The starting design was a 66-residue helical minibinder, set against a winged helix-turn-helix transcriptional regulator from Acidobacteriota. All structures and binding effects described here were computed, not measured at the bench.

Target: MSLPHAITAVKSRMRQVAWRGLAPFGISPQQYQLLMAMAEKEERCHGDLARCTWMDKPTASRILRALQERGLVRSEADPAHRRRVLFSLEPKGVALAEALLEFRRFMREGMERGLAGEERQRLRALLGSVMDNLDRMEAELSGPAPEKP

Starting design: MSAEELLEAARRELRGDDPDFEAFEALFDRFLDEVARQPGDQPRLFRLLRGVGRALREAFRRAARR

Backbone model:
């Protein structure tokens, strides 16, 4: 089993577990990710929210609109940057996010079960190295094609 | 019903060996609507919400063992 296949499988399984655990709250895993980002890191603008949740911008926009329609999130024009929109949690969004903190703990503790602290740190470092490699690969693909003899 | 009463009612649906997650969702949605209308005492509410979050985690653990 290749490393890319293993990473894809883990990500897919995390999403499946999250769907089951989030069902009683009536939200999707992507809605959960955006709510946690706004509660934990005070992410405000659309671009920052998309970046920190690893969503493409159209996907993040669609999810944020759904959260707005449910009264969980509000948006307003950024007075300092006229082309930016700022997002914040409405009071019911804050309450929901507070309840979701225990679900986040459940996910983390469940996934880390049986892993010693050193093993968790090493895994985190190895995944960081894979991310750095992907950043280099993307840069190579976005630049001018190198001439090959 | 007040936000706190709705939250306690939702928590009661998670008790025992057969939690009612659909009833919980309905009551929790009503709780959220009440918070939108009258946000109330945030520190007290957050303590209650942490308790509900723990109760839900335990209910999932019980349901998963079935």
């Amino acid at each position: 089993m290749s490393l890319p296949h293993a990473i894809t499988a883990v990500k897919s399984r995390m999403r499946q577990v999250a769907w089951r655990g989030l069902a009683p709250f009536g939200i999707s895993p992507q809605q959960y990710q955006l709510l946690m980002a706004m509660a934990e890191k005070e992410e405000r603008c659309h671009g920052d929210l998309a970046r920190c949740t690893w969503m493409d911008k159209p996907t993040a926009s669609r999810i944020l609109r759904a959260l707005q329609e449910r009264g969980l999130v509000r948006s307003e024009a950024d007075p300092a940057h006229r082309r930016r929109v700022l997002f914040s949690l409405e009071p019911k969004g804050v309450a929901l996010a507070e309840a979701l903190l225990e679900f986040r703990r459940f996910m983390r503790e469940g996934m880390e079960r049986g892993l010693a602290g050193e093993e968790r740190q090493r895994l985190r470092a190895l995944l960081g190295s894979v991310m750095d490699n992907l950043d280099r690969m993307e840069a190579e693909l976005s630049g001018p094609a190198p001439e090959k003899p | 019903m007040s936000a706190e009463e709705l939250l306690e009612a939702a928590r009661r649906e998670l008790r025992g060996d057969d939690p009612d997650f659909e009833a919980f969702e309905a009551l929790f949605d009503r709780f959220l609507d009440e918070v939108a209308r009258q946000p109330g005492d945030q520190p007290r509410l957050f303590r209650l919400l942490r308790g509900v979050g723990r109760a839900l985690r335990e209910a999932f653990r019980r349901a998963a063992r079935r």

The binder met the target with its second and third helices. Its F24, F28, L56 and F60 gathered around target P24 and F25, while its L32, V35, F46 and L49 lined the target helix from P91 to A99. Salt bridges joined binder D33 to target K92 and binder R57 to target E102.

Round 1 tested D18N, and predicted binding held. This loop position had no lasting contact with the target as either aspartate or asparagine, which probably explains why removing the charge mattered little. D18 stayed.

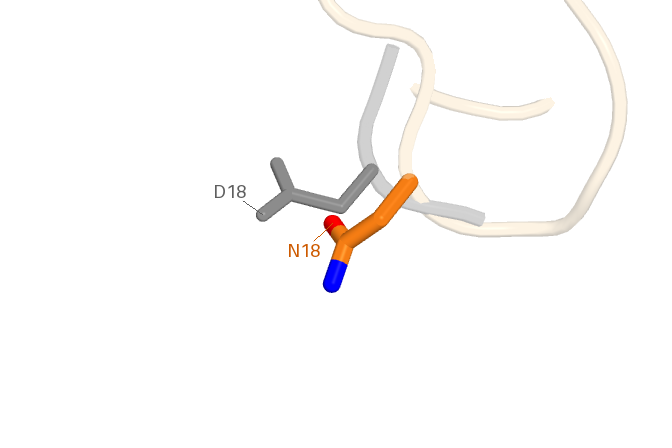
D18N, with the old side chain in gray and the new in orange; target residues, otherwise blue, are too distant to be drawn. Here and below, any dashes link polar atoms that lie close in one sampled model; the text follows the consensus of the predictions, so the two can differ.

In round 2, the verdict on L49A was improved predicted binding. On helix 3, the leucine had touched target A95, E98 and A99, whereas alanine reached only A95. Binder F28 also lost target A99, but binder F46 gained A95 and binder R50 gained E98 and E102. The smaller side chain may have let its neighbors settle against the target helix. L49A was carried forward.

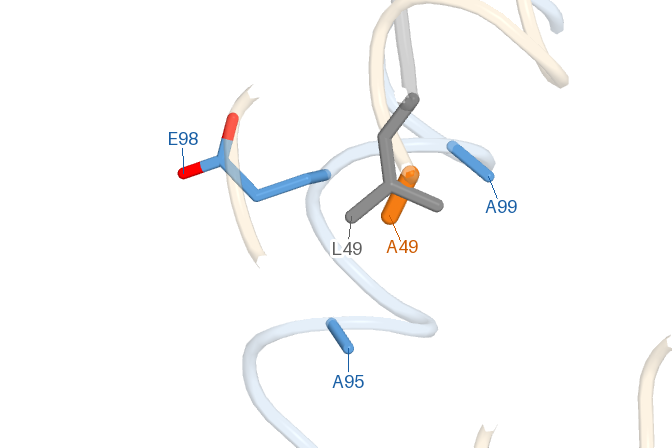
L49A beside target A95, E98 and A99.

In round 3, the affinity of R54N was estimated to be close to that of the best design so far. Both side chains lay against target E102 from helix 3, suggesting that a positive charge was dispensable here. Binder R50 lost its contact with E102, and the edit was not kept.

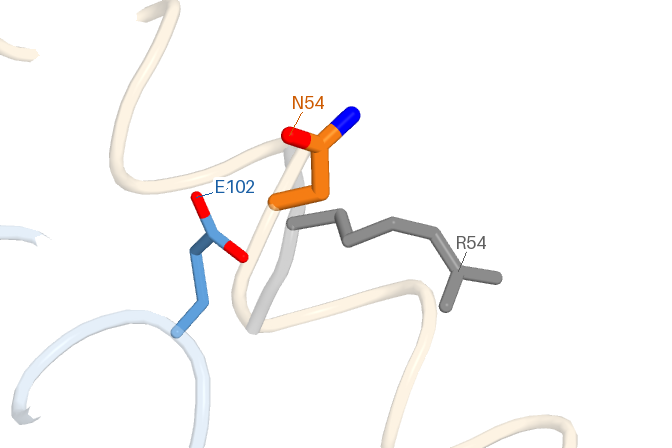
R54N beside target E102.

Round 4 compared F24Y with the best design so far, and its modelled binding was judged far worse. Either ring on helix 2 rested on target P24. Binder R50 lost target E102, but that had happened harmlessly in round 3, so the contacts do not explain the drop. One possibility is that the added hydroxyl was poorly accommodated. F24 stayed.

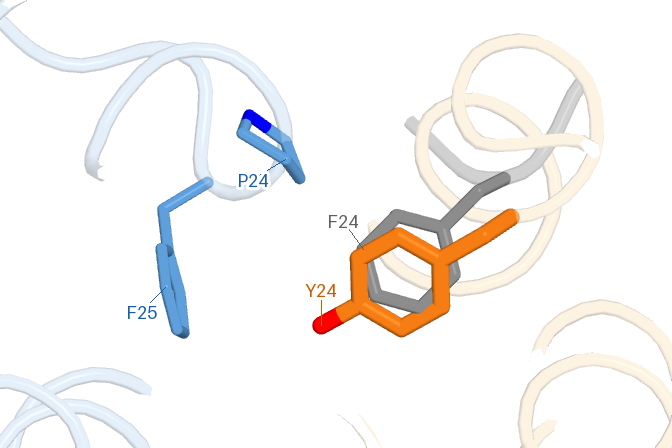
F24Y beside target P24 and F25.

Round 5 paired D33E with R50I, which together were predicted to weaken the interaction greatly. On helix 2, E33 preserved the salt bridge to target K92. On helix 3, I50 still touched target E98 but gave up arginine's salt bridge to it and the contact with E102. Losing a positive charge beside these acids is a plausible cause, though neither edit was tested alone. Both were dropped.

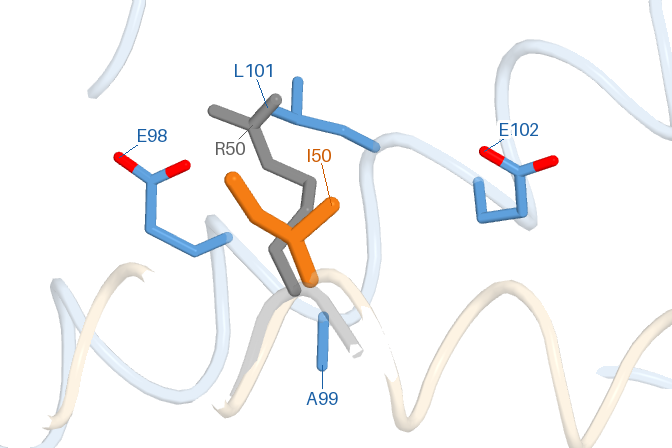
R50I beside target E98, A99, L101 and E102.

Round 6 evaluated G53E with R57K, and the computed call was strongly unfavorable. On helix 3, G53 had only grazed target A99 and E102, while R57 paired with E102 and leaned on F106, close to the like-charged target R105. The variant could not be placed reliably. Glutamate may have brought bulk and negative charge into a tight, acidic spot, but its effect cannot be separated from the lysine's. Neither was kept.

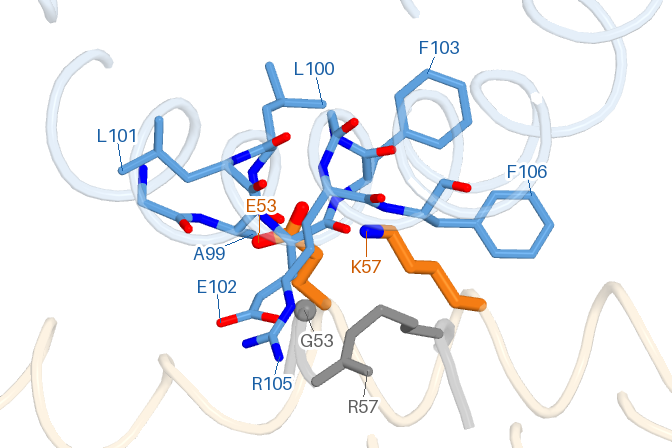
G53E and R57K, laid onto the earlier design's pose, with target residues E98 through F106.

Round 7 brought F46Y, and predicted binding improved. This helix 3 ring stayed against target P91, V94 and A95 but left E98, and binder R50 gained a salt bridge to target E102. No hydrogen bond from the hydroxyl to the target appeared, so the benefit may have been indirect. F46Y was carried forward.

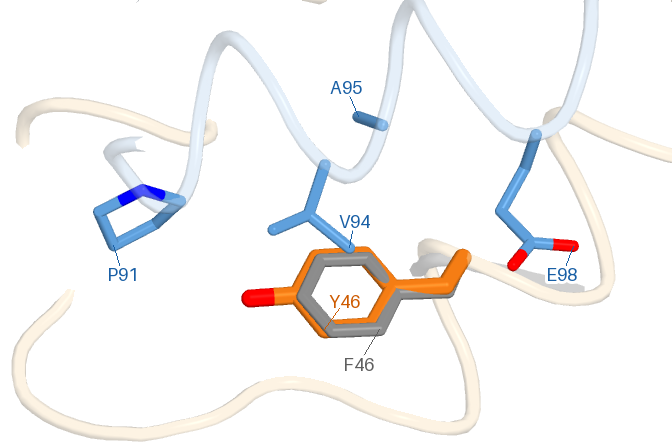
F46Y beside target P91, V94, A95 and E98.

In round 8, the verdict on D29W with L48E was better predicted binding. D29 on helix 2 had made no lasting contact, but tryptophan reached target R70, L72, K92 and L96 and hydrogen-bonded to the backbone of target F25. Binder E25 also gained target F25, while binder F31 and F60 lost target A95 and F106, respectively. Position 48 on helix 3 remained out of contact, making W29 the likelier contributor. Both edits were kept.

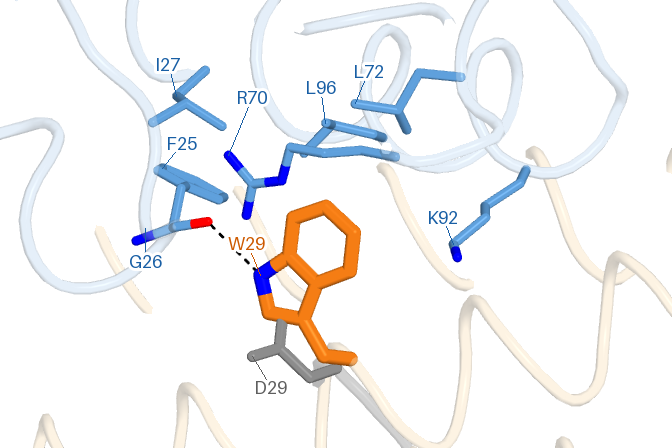
D29W among target F25, R70, L72, K92 and L96.

In round 9, the affinity of L32W with F60Y was estimated to be far below that of the best design so far. L32 on helix 2 had nestled among target K92, A95 and L96, and F60 on helix 3 had covered target G21 and P24. No dependable bound arrangement emerged. Tryptophan may have been too large for the leucine's space, although the tyrosine could also have contributed. Both were discarded.

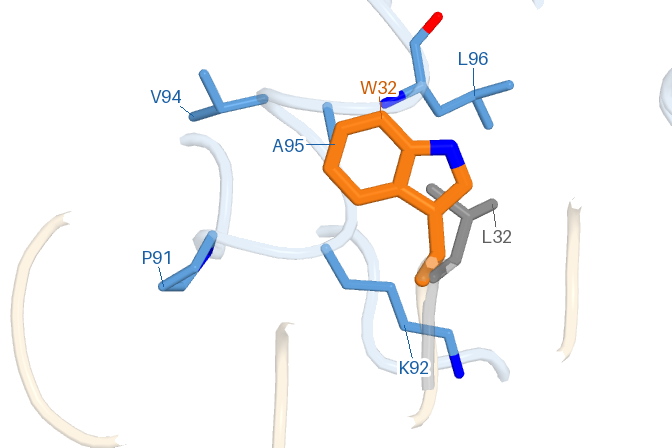
L32W, laid onto the earlier design's pose, with target P91, K92, V94, A95 and L96.

Round 10 set L56H against the best design so far, and its modelled binding was judged much worse. Histidine on helix 3 retained target P24 and F25 and added a hydrogen bond to the backbone of target G21. Binder F60 traded target P24 for R20, and binder F24 gained target F25. The new bond apparently did not repay placing a polar ring on this hydrophobic patch. L56 stayed.

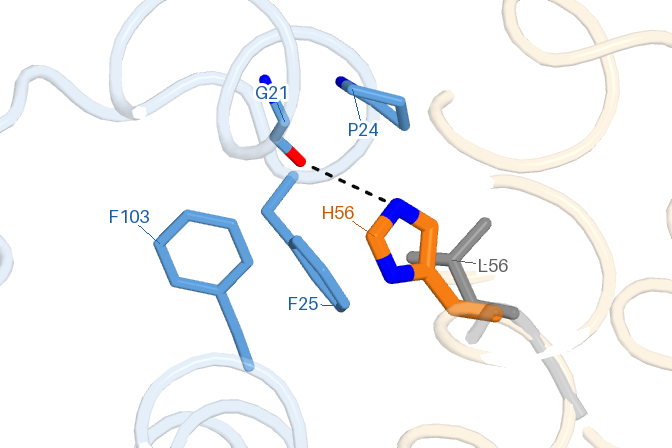
L56H beside target G21, P24, F25 and F103.

The finding for L32F in round 11 was a sharply weaker predicted interaction. Leucine had fitted against target K92, A95 and L96, but with phenylalanine the binder's placement became uncertain. Since the side chain remained hydrophobic, size or shape was the likely problem, consistent with round 9. L32 was retained.

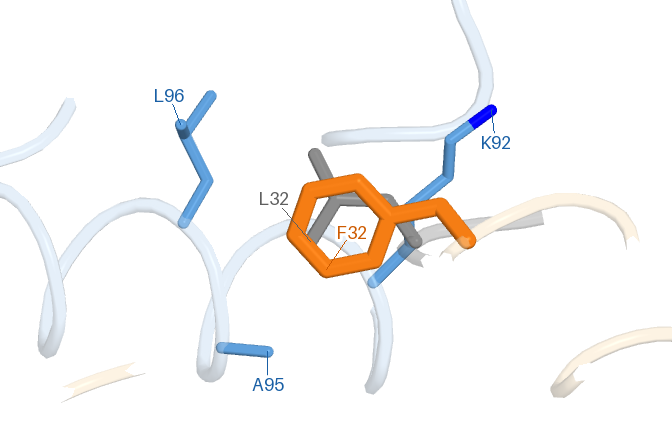
L32F beside target K92, A95 and L96.

Round 12 evaluated R11L with E25R, and the computed call was favorable. Position 11 on helix 1 had no steady partner on the target before or after. On helix 2, R25 kept glutamate's contacts with target P24 and F25 and added a hydrogen bond to the backbone of target A23. Binder V52 also gained target A99. Arginine can donate to a backbone carbonyl as glutamate cannot, which may have helped, but the edits were not separated. Both were carried forward.

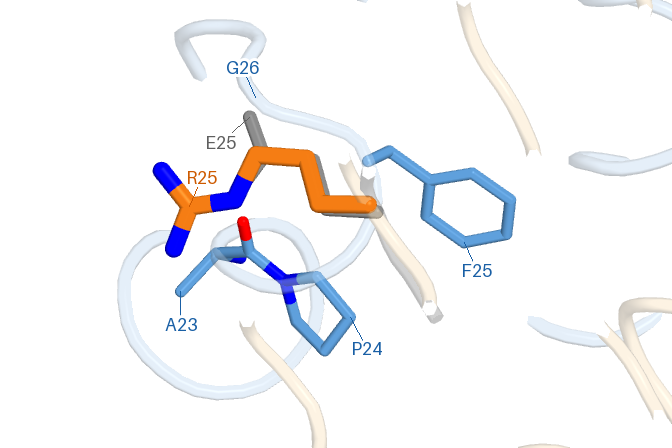
E25R beside target A23, P24, F25 and G26.

Round 13 turned to W29T, and predicted binding worsened. Threonine lost the hydrogen bond to target F25 and the contacts with R70, L72, K92 and L96, presumably for lack of reach. Binder R25 lost its bond to target A23, and binder F28 lost target A99. New links from binder R25 to target G26 and binder R57 to target E109 did not compensate. W29 stayed.

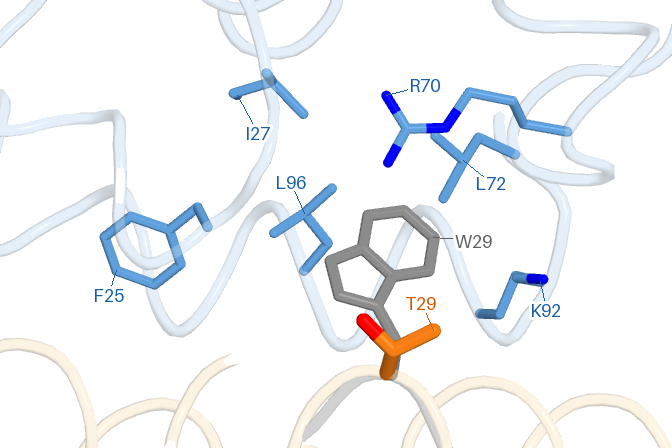
W29T with target F25, R70, L72, K92 and L96.

In round 14, the verdict on W29F was reduced predicted binding. Phenylalanine lay against target F25 and G26, without the backbone hydrogen bond or tryptophan's wider contacts. An aromatic ring alone seemed insufficient, pointing to the indole's size, its NH donor, or both. The edit was dropped.

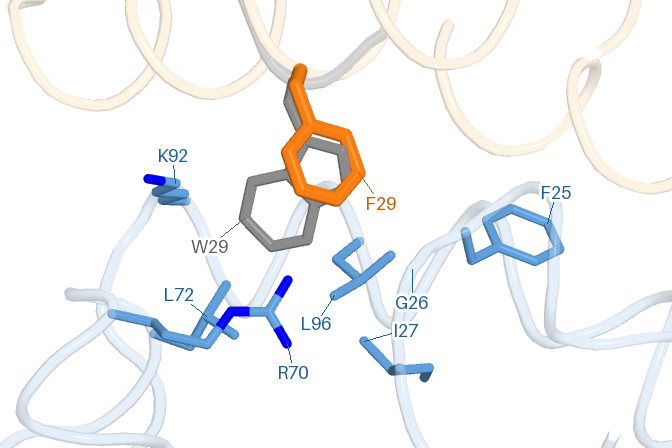
W29F with target F25, G26, R70, L72, K92 and L96.

In round 15, the affinity of F28W with A36H, both on helix 2, was estimated to be far lower than that of the best design so far. W28 retained target F25, L96 and A99, while H36 touched target E90 instead of K92, and binder V52 lost target A99. The extra bulk may have disturbed the fit, but these modest contact changes do not show which edit was responsible. Neither was kept.

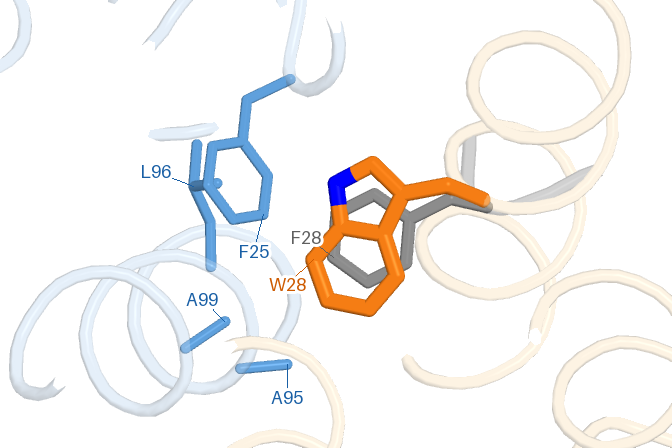
F28W beside target F25, A95, L96 and A99.

Round 16 combined R54M and L56F on helix 3, and modelled binding was judged worse. M54 lay against target E102, which arginine had only brushed, and F56 retained target P24 and F25. Binder F60 traded target P24 for F106, and binder R57 gained a salt bridge to target E109. As in round 10, a ring at 56 may have displaced F60, though R54M could share the blame. Both were dropped.

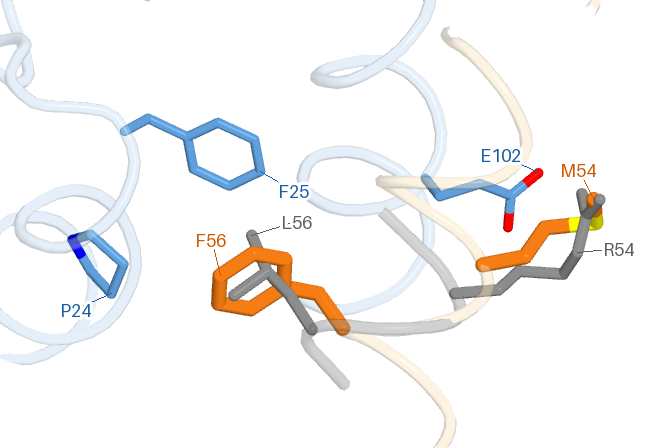
R54M and L56F with target P24, F25 and E102.

In round 17, L56I was predicted to leave the interaction essentially unchanged. Isoleucine held target P24 and F25, while binder R25 gained target G26 and binder F28 lost target F25. An aliphatic side chain of the same size appeared to serve equally well. L56 stayed.

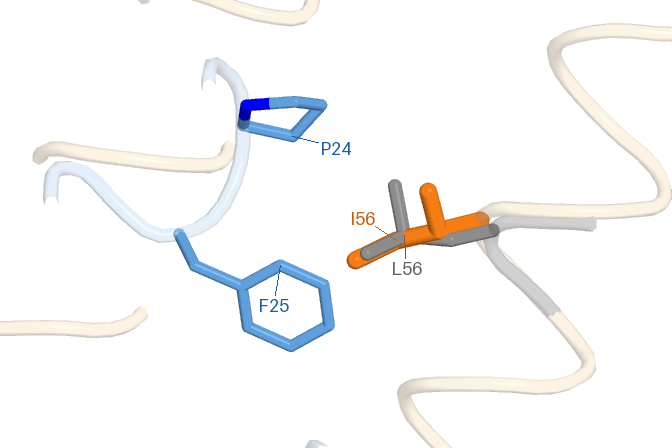
L56I beside target P24 and F25.

The best design overall came from round 12 and carried R11L, E25R, D29W, F46Y, L48E and L49A. Its predicted binding was far better than that of the start, and its interface was modelled with confidence.

Final design: MSAEELLEAALRELRGDDPDFEAFRALFWRFLDEVARQPGDQPRLYREARGVGRALREAFRRAARR

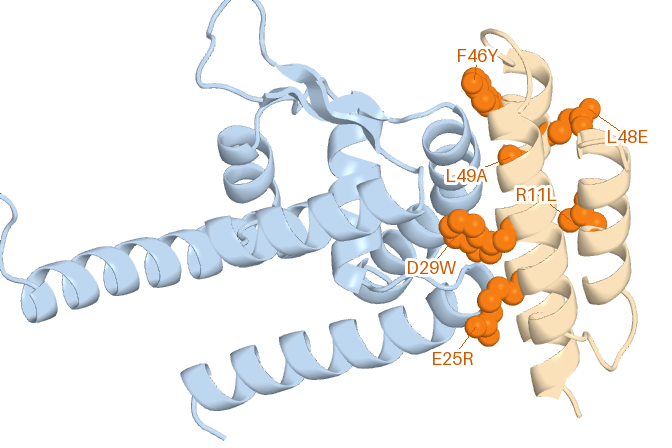
The final complex, with the target in pale blue, the binder in pale orange and the side chains that differ from the start as orange spheres.

Overall, the predictions favored hydrophobic cover over target P24, F25, A95 and L96, supplied by binder phenylalanines at 24, 28 and 60, leucine at 32, and leucine or isoleucine at 56. Beside that core, they favored tryptophan at 29 and, as part of a paired edit, arginine at 25, both hydrogen-bonding to the target backbone. Along the target helix, they preferred tyrosine at binder position 46 and a small alanine at 49. The favored designs also kept an acid at 33 facing target K92, and arginines at 50 and 57 facing target E98 and E102.

The predictions argued against rings at binder positions 32 and 56, tyrosine at 24, and smaller replacements for W29. Less certainly, because the edits came in pairs, they disfavored more bulk at 28 and 36, an acid at 53, and loss of the positive charge at 50.